The target is a protein from Yanshouia hominis that contains a ribosomal protein L7Ae/L30e/S12e/Gadd45 domain. The binding site spans a helix and neighbouring strands, mixing hydrophobic side chains with charged ones. The binder is a nanobody of 119 residues.

Target sequence: MKGNLLGLLNICRKAGKLKLGFDPAAASLGRDAQLLLFTADVSPKTKARMLQKAEGLPVKALDLTETSDTVYHTIGKRVAVMAVTDKGLAERAAALHSTDAQAVQTDTTNG

Starting nanobody: QVQLVESGGGLVQAGGSLRLSCAASGSTSGIILLGWYRQAPGKQRELVATIIGDDGTDYADSVKGRFTISRDNAKNTVYLQMNSLKPEDTAVYYCRHLGLRGINIPSYWGQGTQVTVSS

Predicted starting complex, target first:
């Protein structure tokens, strides 16, 4: 609803639970990273590098529909990669993303 | 679910060439990195080559200049052209896809294809 995911990410940032940028997100892997986030304009190479680092770790990831420009205007830093480091906030962010994704698609296909 | 099937392996003399293929079936949406890995007897599986997008290629130092990774999006197939083969290239070669689907980071592996390079 009304940009709820970015609003939640701003709450994460204010609580000190949002890593902003590739290097801080990568440093949180294997420690407290719970959810990786990629902006719509992240380069495929950058995204692949992070996903390779995350493989085998208990971390989830999602694609934002927002660009790094929108993140800049909402969160205050221009980044293409972020990580949420609080389990409860990460679960809530994932739930908001799943609801948005289902609302955009007209059906749930088999598979 | 993505299923990967490698083909094109076999026995070849040193200095020869082989072309490996990896056909993907199922939904490949969200797959970002396609790659080839190999495992020689008694050794750990190692990266050989990756491709990201159409031209973001990367290679292990041991194969640079000899191996070329490429893809055909229409056929959902990734290739490894292996030239100037050496006995040290003898291994089972595995195809890999890595991506992001929903909130999951799926990684898919093929069954492997044997490449044997005789001296």
């Amino acid at each position: 609803m009304k940009g709820n995911l970015l609003g939640l990410l701003n709450i994460c940032r204010k609580a000190g639970k949002l890593k902003l940028g590739f290097d801080p997100a990568a440093a949180s892997l294997g420690r407290d990273a719970q959810l990786l986030l990629f902006t719509a304009d992240v380069s495929p190479k950058t995204k692949a590098r992070m996903l390779q680092k995350a493989e085998g770790l208990p971390v989830k990831a999602l694609d934002l529909t927002e660009t790094s420009d929108t993140v800049y205007h909402t969160i205050g830093k221009r980044v293409a990669v972020m990580a949420v480091t609080d389990k409860g906030l990460a679960e809530r962010a994932a739930a908001l993303h799943s609801t948005d994704a289902q609302a955009v698609q007209t059906d749930t296909t088999n598979g | 679910q993505v299923q990967l099937v490698e083909s094109g392996g076999g026995l070849v003399q040193a200095g020869g060439s082989l072309r490996l293929s990896c056909a993907a079936s199922g939904s490949t949406s969200g797959i970002i990195l396609l790659g080839w890995y190999r495992q020689a007897p008694g050794k750990q599986r190692e990266l050989v080559a990756t491709i990201i997008g159409d031209d973001g290629t990367d290679y292990a130092d041991s194969v640079k200049g000899r191996f070329t990774i490429s893809r055909d999006n229409a056929k959902n197939t990734v290739y490894l052209q292996m030239n100037s083969l050496k006995p040290e290239d003898t291994a089972v070669y595995y195809c890999r896809h890595l991506g992001l689907r929903g909130i999951n980071i799926p990684s898919y592996w093929g069954q492997g294809t044997q490449v044997t390079v005789s001296s």

Residues are numbered sequentially along each chain, not by an antibody convention. On the target, the helical part of the site includes Pro44, Lys45, Lys47, Ala48, Leu51 and Gln52, with Glu55 in the loop beyond, while the strands supply Phe38 and Val59 to Asp63. All structures and binding outcomes here are computed, and none has been measured.

## Gly56 to Asp

Q: The nanobody's Gly56, in CDR2, makes no steady contact with the target. What happens if it becomes Asp?

A: Predicted binding is stronger, and this mutant becomes the working design. Asp56 lies against the target's Lys45 and forms a salt bridge with it. Pairing opposite charges plausibly explains the gain, although the bridge does not persist in every later model.

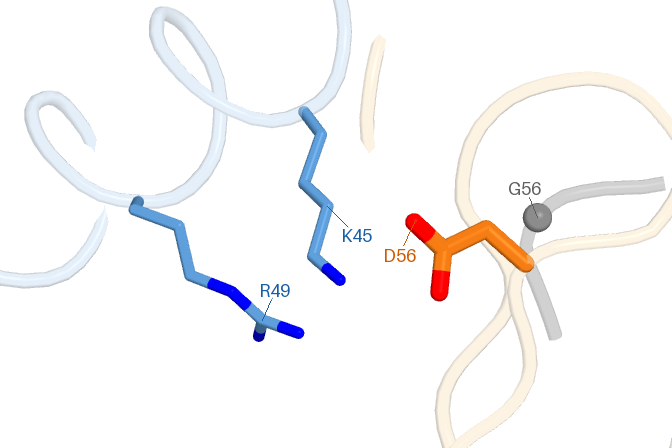
Gly56 to Asp beside the target's Lys45 and Arg49, with the old residue in gray, the new one in orange and target residues in blue. Here and below, any dashes link polar atoms that lie close in one sampled model; a bond that most other predictions lack is treated as absent in the text.

## Leu100 to Met

Q: Leu100, in CDR3, touches the target's Phe38, Lys47, Ala61 and Leu62. How does Met compare?

A: The mutant is predicted to bind more tightly, so Met100 is kept. It retains those partners and also reaches the target's Leu51 and Asp63. A longer, unbranched side chain may adapt more easily to the space between helix and strands.

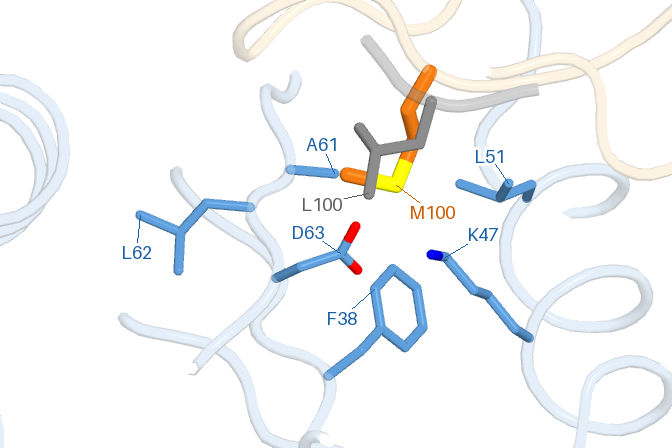
Leu100 to Met, with the target's Phe38, Lys47, Leu51, Ala61, Leu62 and Asp63.

## Leu34 to Lys

Q: Leu34, in CDR1, has no stable partner on the target. Does changing it to Lys matter?

A: The mutation is predicted to be beneficial and is carried forward. Lys34 has no stable partner either, though the nanobody's Ile32 now touches the target's Pro44. A small adjustment of CDR1 is possible, but the contacts offer no direct explanation.

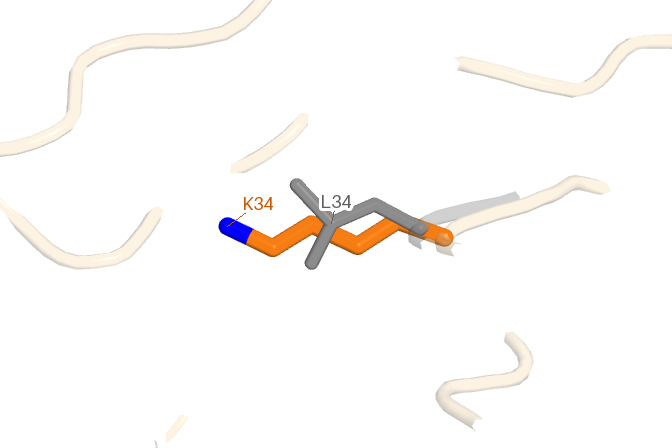
Leu34 to Lys, with no target residue near enough to draw.

## Asn104 to Arg

Q: Asn104, in CDR3, forms a hydrogen bond with the target's Lys60. What does Arg do in its place?

A: It is predicted to be neutral, and the working design keeps Asn. Arg104 loses the hydrogen bond and only grazes the target's Ala61. That suggests the bond contributes little, as is common when water can satisfy the same polar groups.

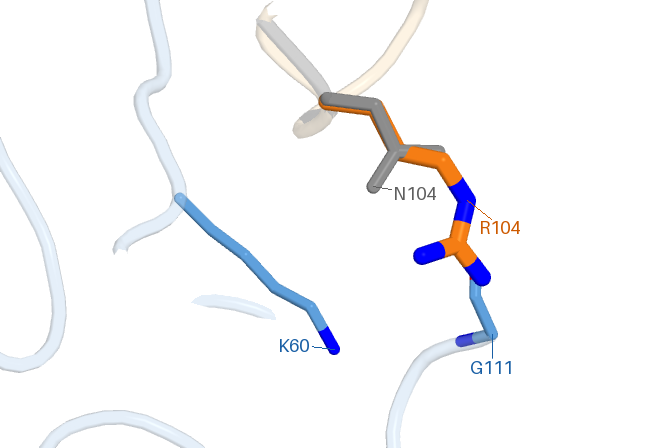
Asn104 to Arg, with the target's Lys60 and Gly111.

## Leu98 to Ile

Q: Leu98, in CDR3, rests against Leu51 and Gln52 of the target helix. What follows from swapping it for its isomer, Ile?

A: Predicted binding is weaker, so Leu stays. Ile98 touches the same residues. Elsewhere, the nanobody's Arg96 gains packing against the target's Glu55, while the nanobody's Ile32 loses the target's Pro44. Ile branches closer to the backbone than Leu, so it may fit the same surface less comfortably.

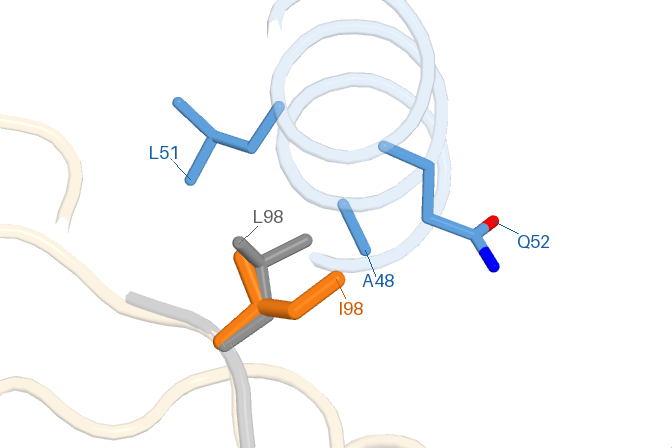
Leu98 to Ile, with the target's Ala48, Leu51 and Gln52.

## Arg101 to Asp

Q: Arg101 sits in CDR3 without any lasting target contact. What if its charge is reversed by a mutation to Asp?

A: The mutant is more likely to bind, by the model, and Asp101 joins the working design. It makes no lasting contact either, so contacts do not explain the result. One possibility is that a negative charge suits this lysine-rich site at a distance.

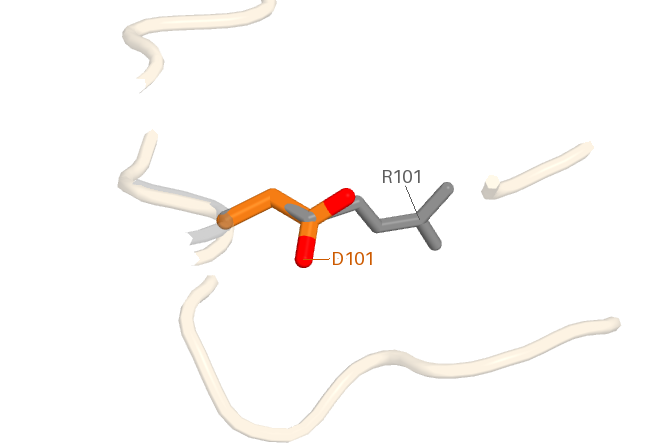
Arg101 to Asp, with no target residue within drawing range.

## Leu33 to Asn

Q: Leu33, in CDR1, covers the target's Ala48 and Gln52. How does Asn, similar in size but polar, fare there?

A: It is predicted to bind far more weakly, and Leu is retained. Asn33 hardly reaches either residue, and the nanobody shifts on the target. Its Asp56 gains a salt bridge to the target's Arg49, while its Ile52 loses the target's Pro44. Hydrophobic cover at position 33 probably helps seat the nanobody on the helix.

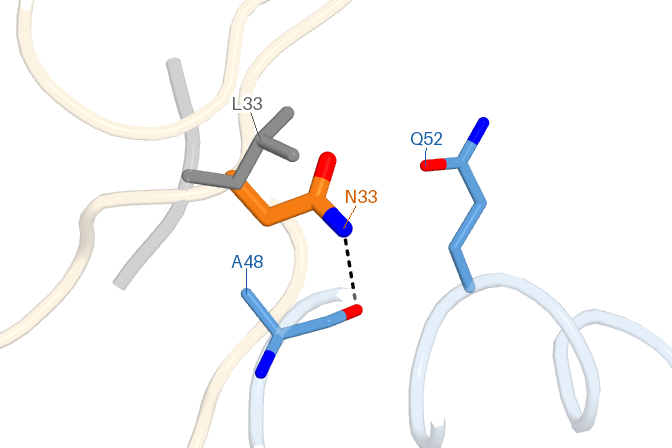
Leu33 to Asn, with the target's Ala48 and Gln52.

## Ser29 to Ala

Q: Ser29, in CDR1, does not consistently touch the target. What is the effect of changing it to Ala?

A: Predicted binding is about the same, and Ser remains. Ala29 also finds no steady partner, so the hydroxyl appears unimportant to the interface.

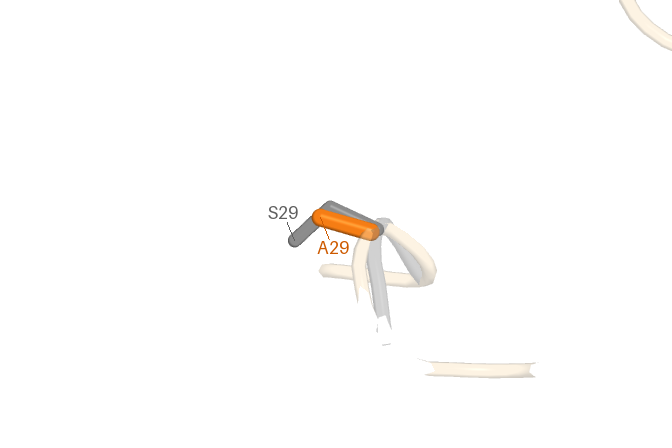
Ser29 to Ala, with no target residue close enough to appear.

## Ile32 to Gly

Q: Ile32, in CDR1, meets the target's Pro44, Lys47 and Ala48. What happens with Gly here?

A: The mutation is predicted to be strongly deleterious and is dropped. The model can no longer place the nanobody on the target with confidence. Gly removes the hydrophobic side chain and loosens the backbone, and either effect could undermine the hold of CDR1 on the helix.

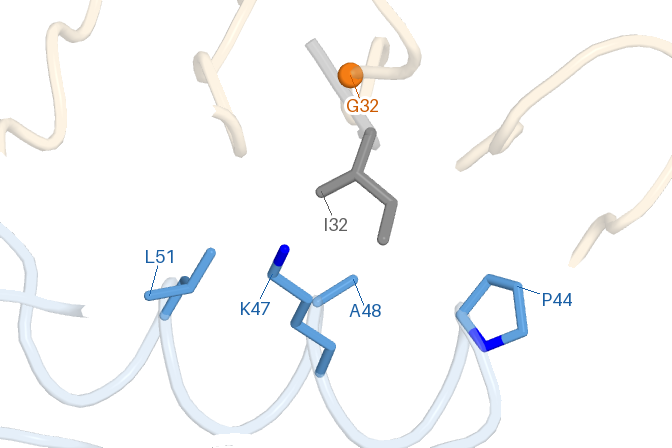
Ile32 to Gly, with the target's Pro44, Lys47, Ala48 and Leu51.

## Met100 to Leu

Q: The nanobody's Met100 now contacts the target's Phe38, Leu51, Ala61, Leu62 and Asp63. With Lys34 and Asp101 in the working design, what does a return to Leu do?

A: Predicted binding is much weaker, so Met stays. Leu100 touches the target's Lys47, Ala61 and Leu62 but misses Phe38, Leu51 and Asp63. Its shorter reach may be costly in this particular version of the nanobody.

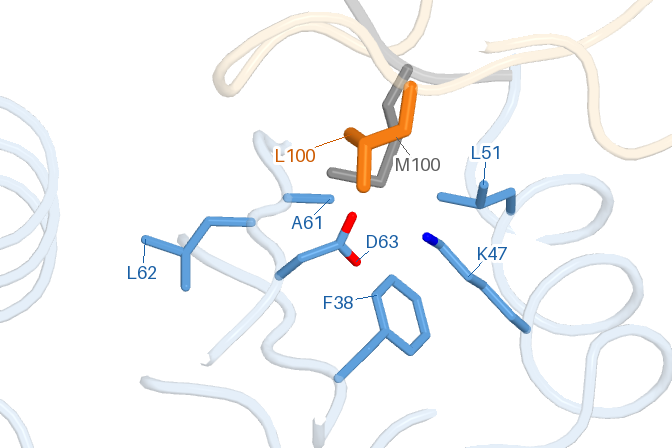
Met100 to Leu, with the target's Phe38, Lys47, Leu51, Ala61, Leu62 and Asp63.

## Met100 to Trp

Q: The same Met100 spans from the target's Leu51 to its Phe38 and Ala61 through Asp63. What about the larger, aromatic Trp?

A: This mutant is far less likely to bind, by the model, and is set aside. No reliable bound arrangement emerges, so there are no new contacts to interpret. The rigid double ring is probably too bulky for the space.

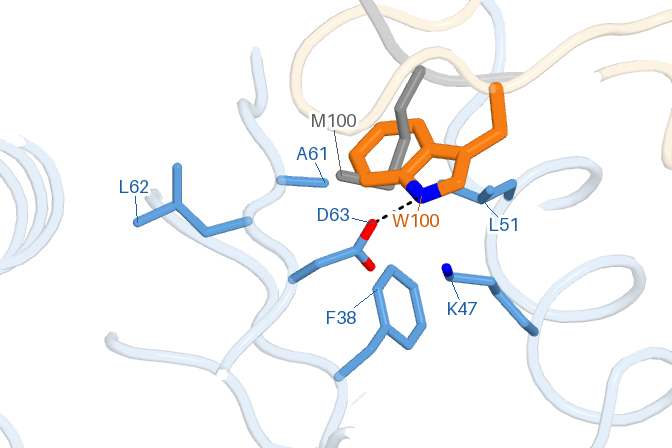
Met100 to Trp, among the target's Phe38, Lys47, Leu51, Ala61, Leu62 and Asp63.

## Pro106 to Ala

Q: Pro106, in CDR3, has no regular contact with the target. What comes of replacing it with Ala?

A: The mutant is predicted to bind more tightly and becomes the working design. Ala106 makes no regular contact itself, but its neighbour Ile105 trades the target's Val59 for Ala54. Removing the proline ring may let the loop settle differently against the end of the helix.

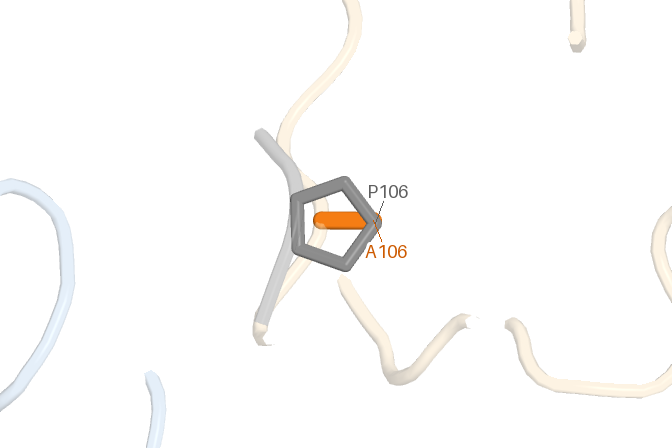
Pro106 to Ala, with no target residue near enough to show.

## Met100 to Leu, with Ala106

Q: In the new working design, Met100 still touches the target's Phe38, Leu51, Ala61, Leu62 and Asp63. How does Leu compare now?

A: This time the mutation is predicted to be neutral, and Met is retained. Leu100 contacts the target's Lys47, Leu51 and Ala61. The altered loop may accommodate Leu better, or the difference may reflect variation between predictions. Either way, the advantage of Met does not hold in every comparison.

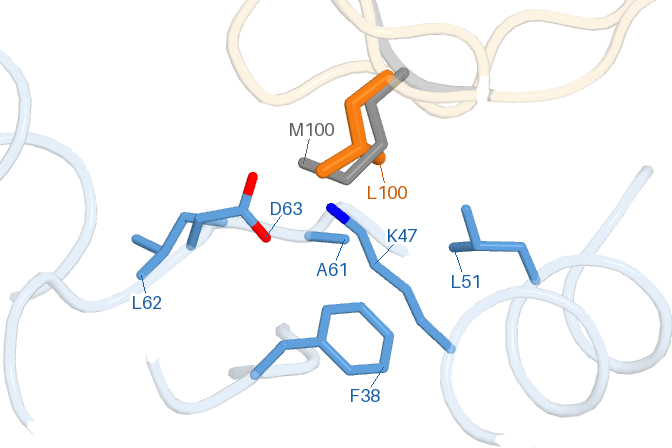
Met100 to Leu in the Ala106 nanobody, with the target's Phe38, Lys47, Leu51, Ala61, Leu62 and Asp63.

## Ile105 to Lys

Q: Ile105, in CDR3, sits against the target's Leu51, Ala54 and Ala61. What does Lys do there?

A: Predicted binding is far weaker, and Ile stays. Lys105 still touches the target's Leu51 and Ala54 and forms hydrogen bonds to the backbone of its Leu57 and Val59. The nanobody's Ile32 and Ser107 lose their packing against the target's Pro44 and Glu55, respectively. The new bonds probably cannot repay the cost of drawing a charge out of water into a hydrophobic patch.

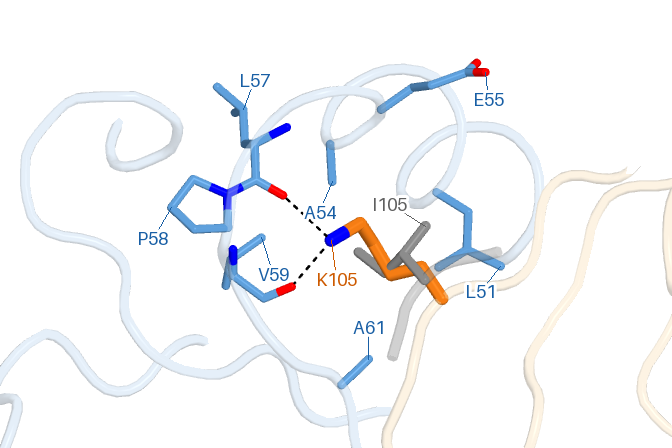
Ile105 to Lys, with target residues including Leu51, Ala54, Leu57, Val59 and Ala61.

## Ile103 to Phe

Q: Ile103, in CDR3, leans on the target's Lys60 and shares a backbone hydrogen bond with its Ala61. What changes with Phe?

A: Predicted binding is essentially unchanged, so the working design keeps Ile. Phe103 preserves both interactions and also reaches the target's Leu62, Ala94 and His97. The extra contact brings no evident gain, perhaps because the backbone bond, which both residues make, matters more.

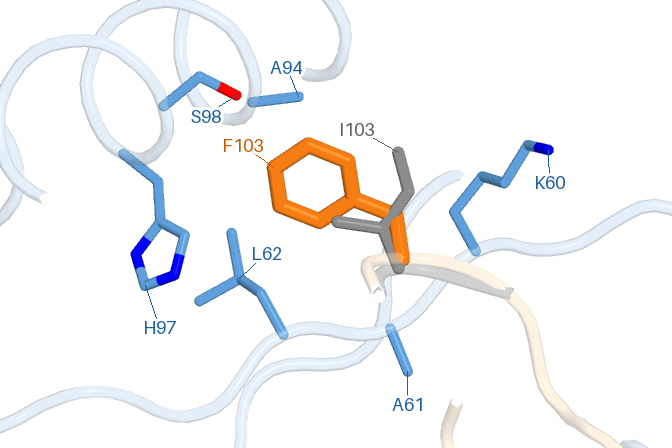
Ile103 to Phe, with the target's Lys60, Ala61, Leu62, Ala94, His97 and Ser98.

## Ile52 to Trp

Q: Ile52, in CDR2, contacts the target's Pro44, Lys45 and Ala48. How does Trp fare in its place?

A: The mutant is predicted to bind more weakly and is not kept. Trp52 touches the same residues, but contacts change elsewhere. The nanobody's Asp56 and Asp58 gain salt bridges to the target's Lys45, and the nanobody's Met100 reaches the target's Lys47. Meanwhile, the nanobody's Ile32 and Ile105 lose the target's Pro44 and Ala61, respectively. The large ring may disturb hydrophobic packing that is worth more than the added charge pairs.

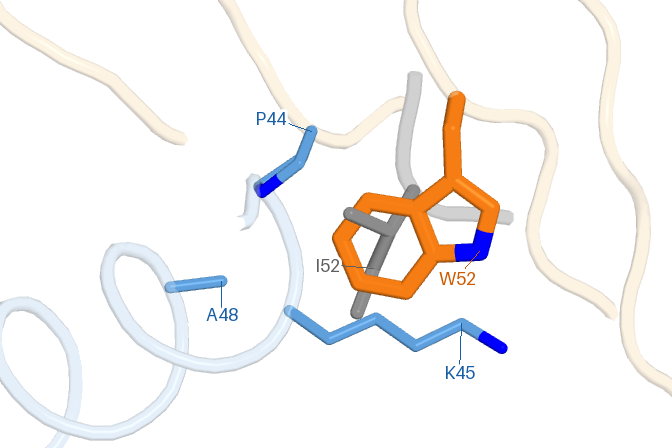
Ile52 to Trp, with the target's Pro44, Lys45 and Ala48.

## What the predictions favor

The best design overall carries Leu34 to Lys, Gly56 to Asp, Leu100 to Met, Arg101 to Asp and Pro106 to Ala. It is predicted to bind far more tightly than the starting nanobody, and its interface is modelled with confidence.

Final nanobody: QVQLVESGGGLVQAGGSLRLSCAASGSTSGIILKGWYRQAPGKQRELVATIIGDDDTDYADSVKGRFTISRDNAKNTVYLQMNSLKPEDTAVYYCRHLGMDGINIASYWGQGTQVTVSS

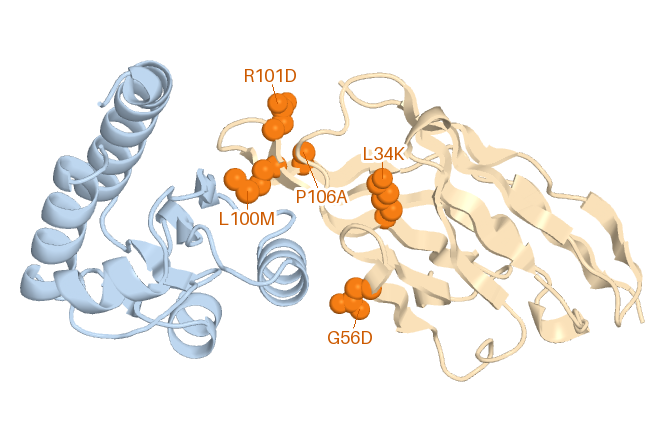
The whole final complex, with the target in pale blue, the nanobody in pale orange and the side chains that differ from the start as orange spheres.

The predictions favor medium-sized hydrophobic side chains at the heart of this interface. The nanobody's Ile32, Leu33, Ile52 and Leu98 cover the target helix, while its Met100 and Ile105 bridge helix and strands. Met is the most dependable residue tried at position 100, although Leu matches it once Ala106 is present.

Around this core, the nanobody's Arg96 and Ser107 make polar contacts with the target's Glu55, though neither is tested by mutation. Nanobody position 103 accepts Ile or Phe with its backbone bond intact, and position 104 accepts Asn or Arg. Asp is favored at position 56, even though its salt bridge is not a steady feature of the final model. The nanobody's Lys34, Asp101 and Ala106 show that positions without steady target contact can also improve predicted binding.

The predictions argue against removing the nanobody's side chain at 32, putting polar Asn at 33 or charged Lys at 105, moving the branch point at 98, and introducing bulky Trp at 52 or 100. On this target, they favor preserving the hydrophobic fit over gaining hydrogen bonds or salt bridges at its expense.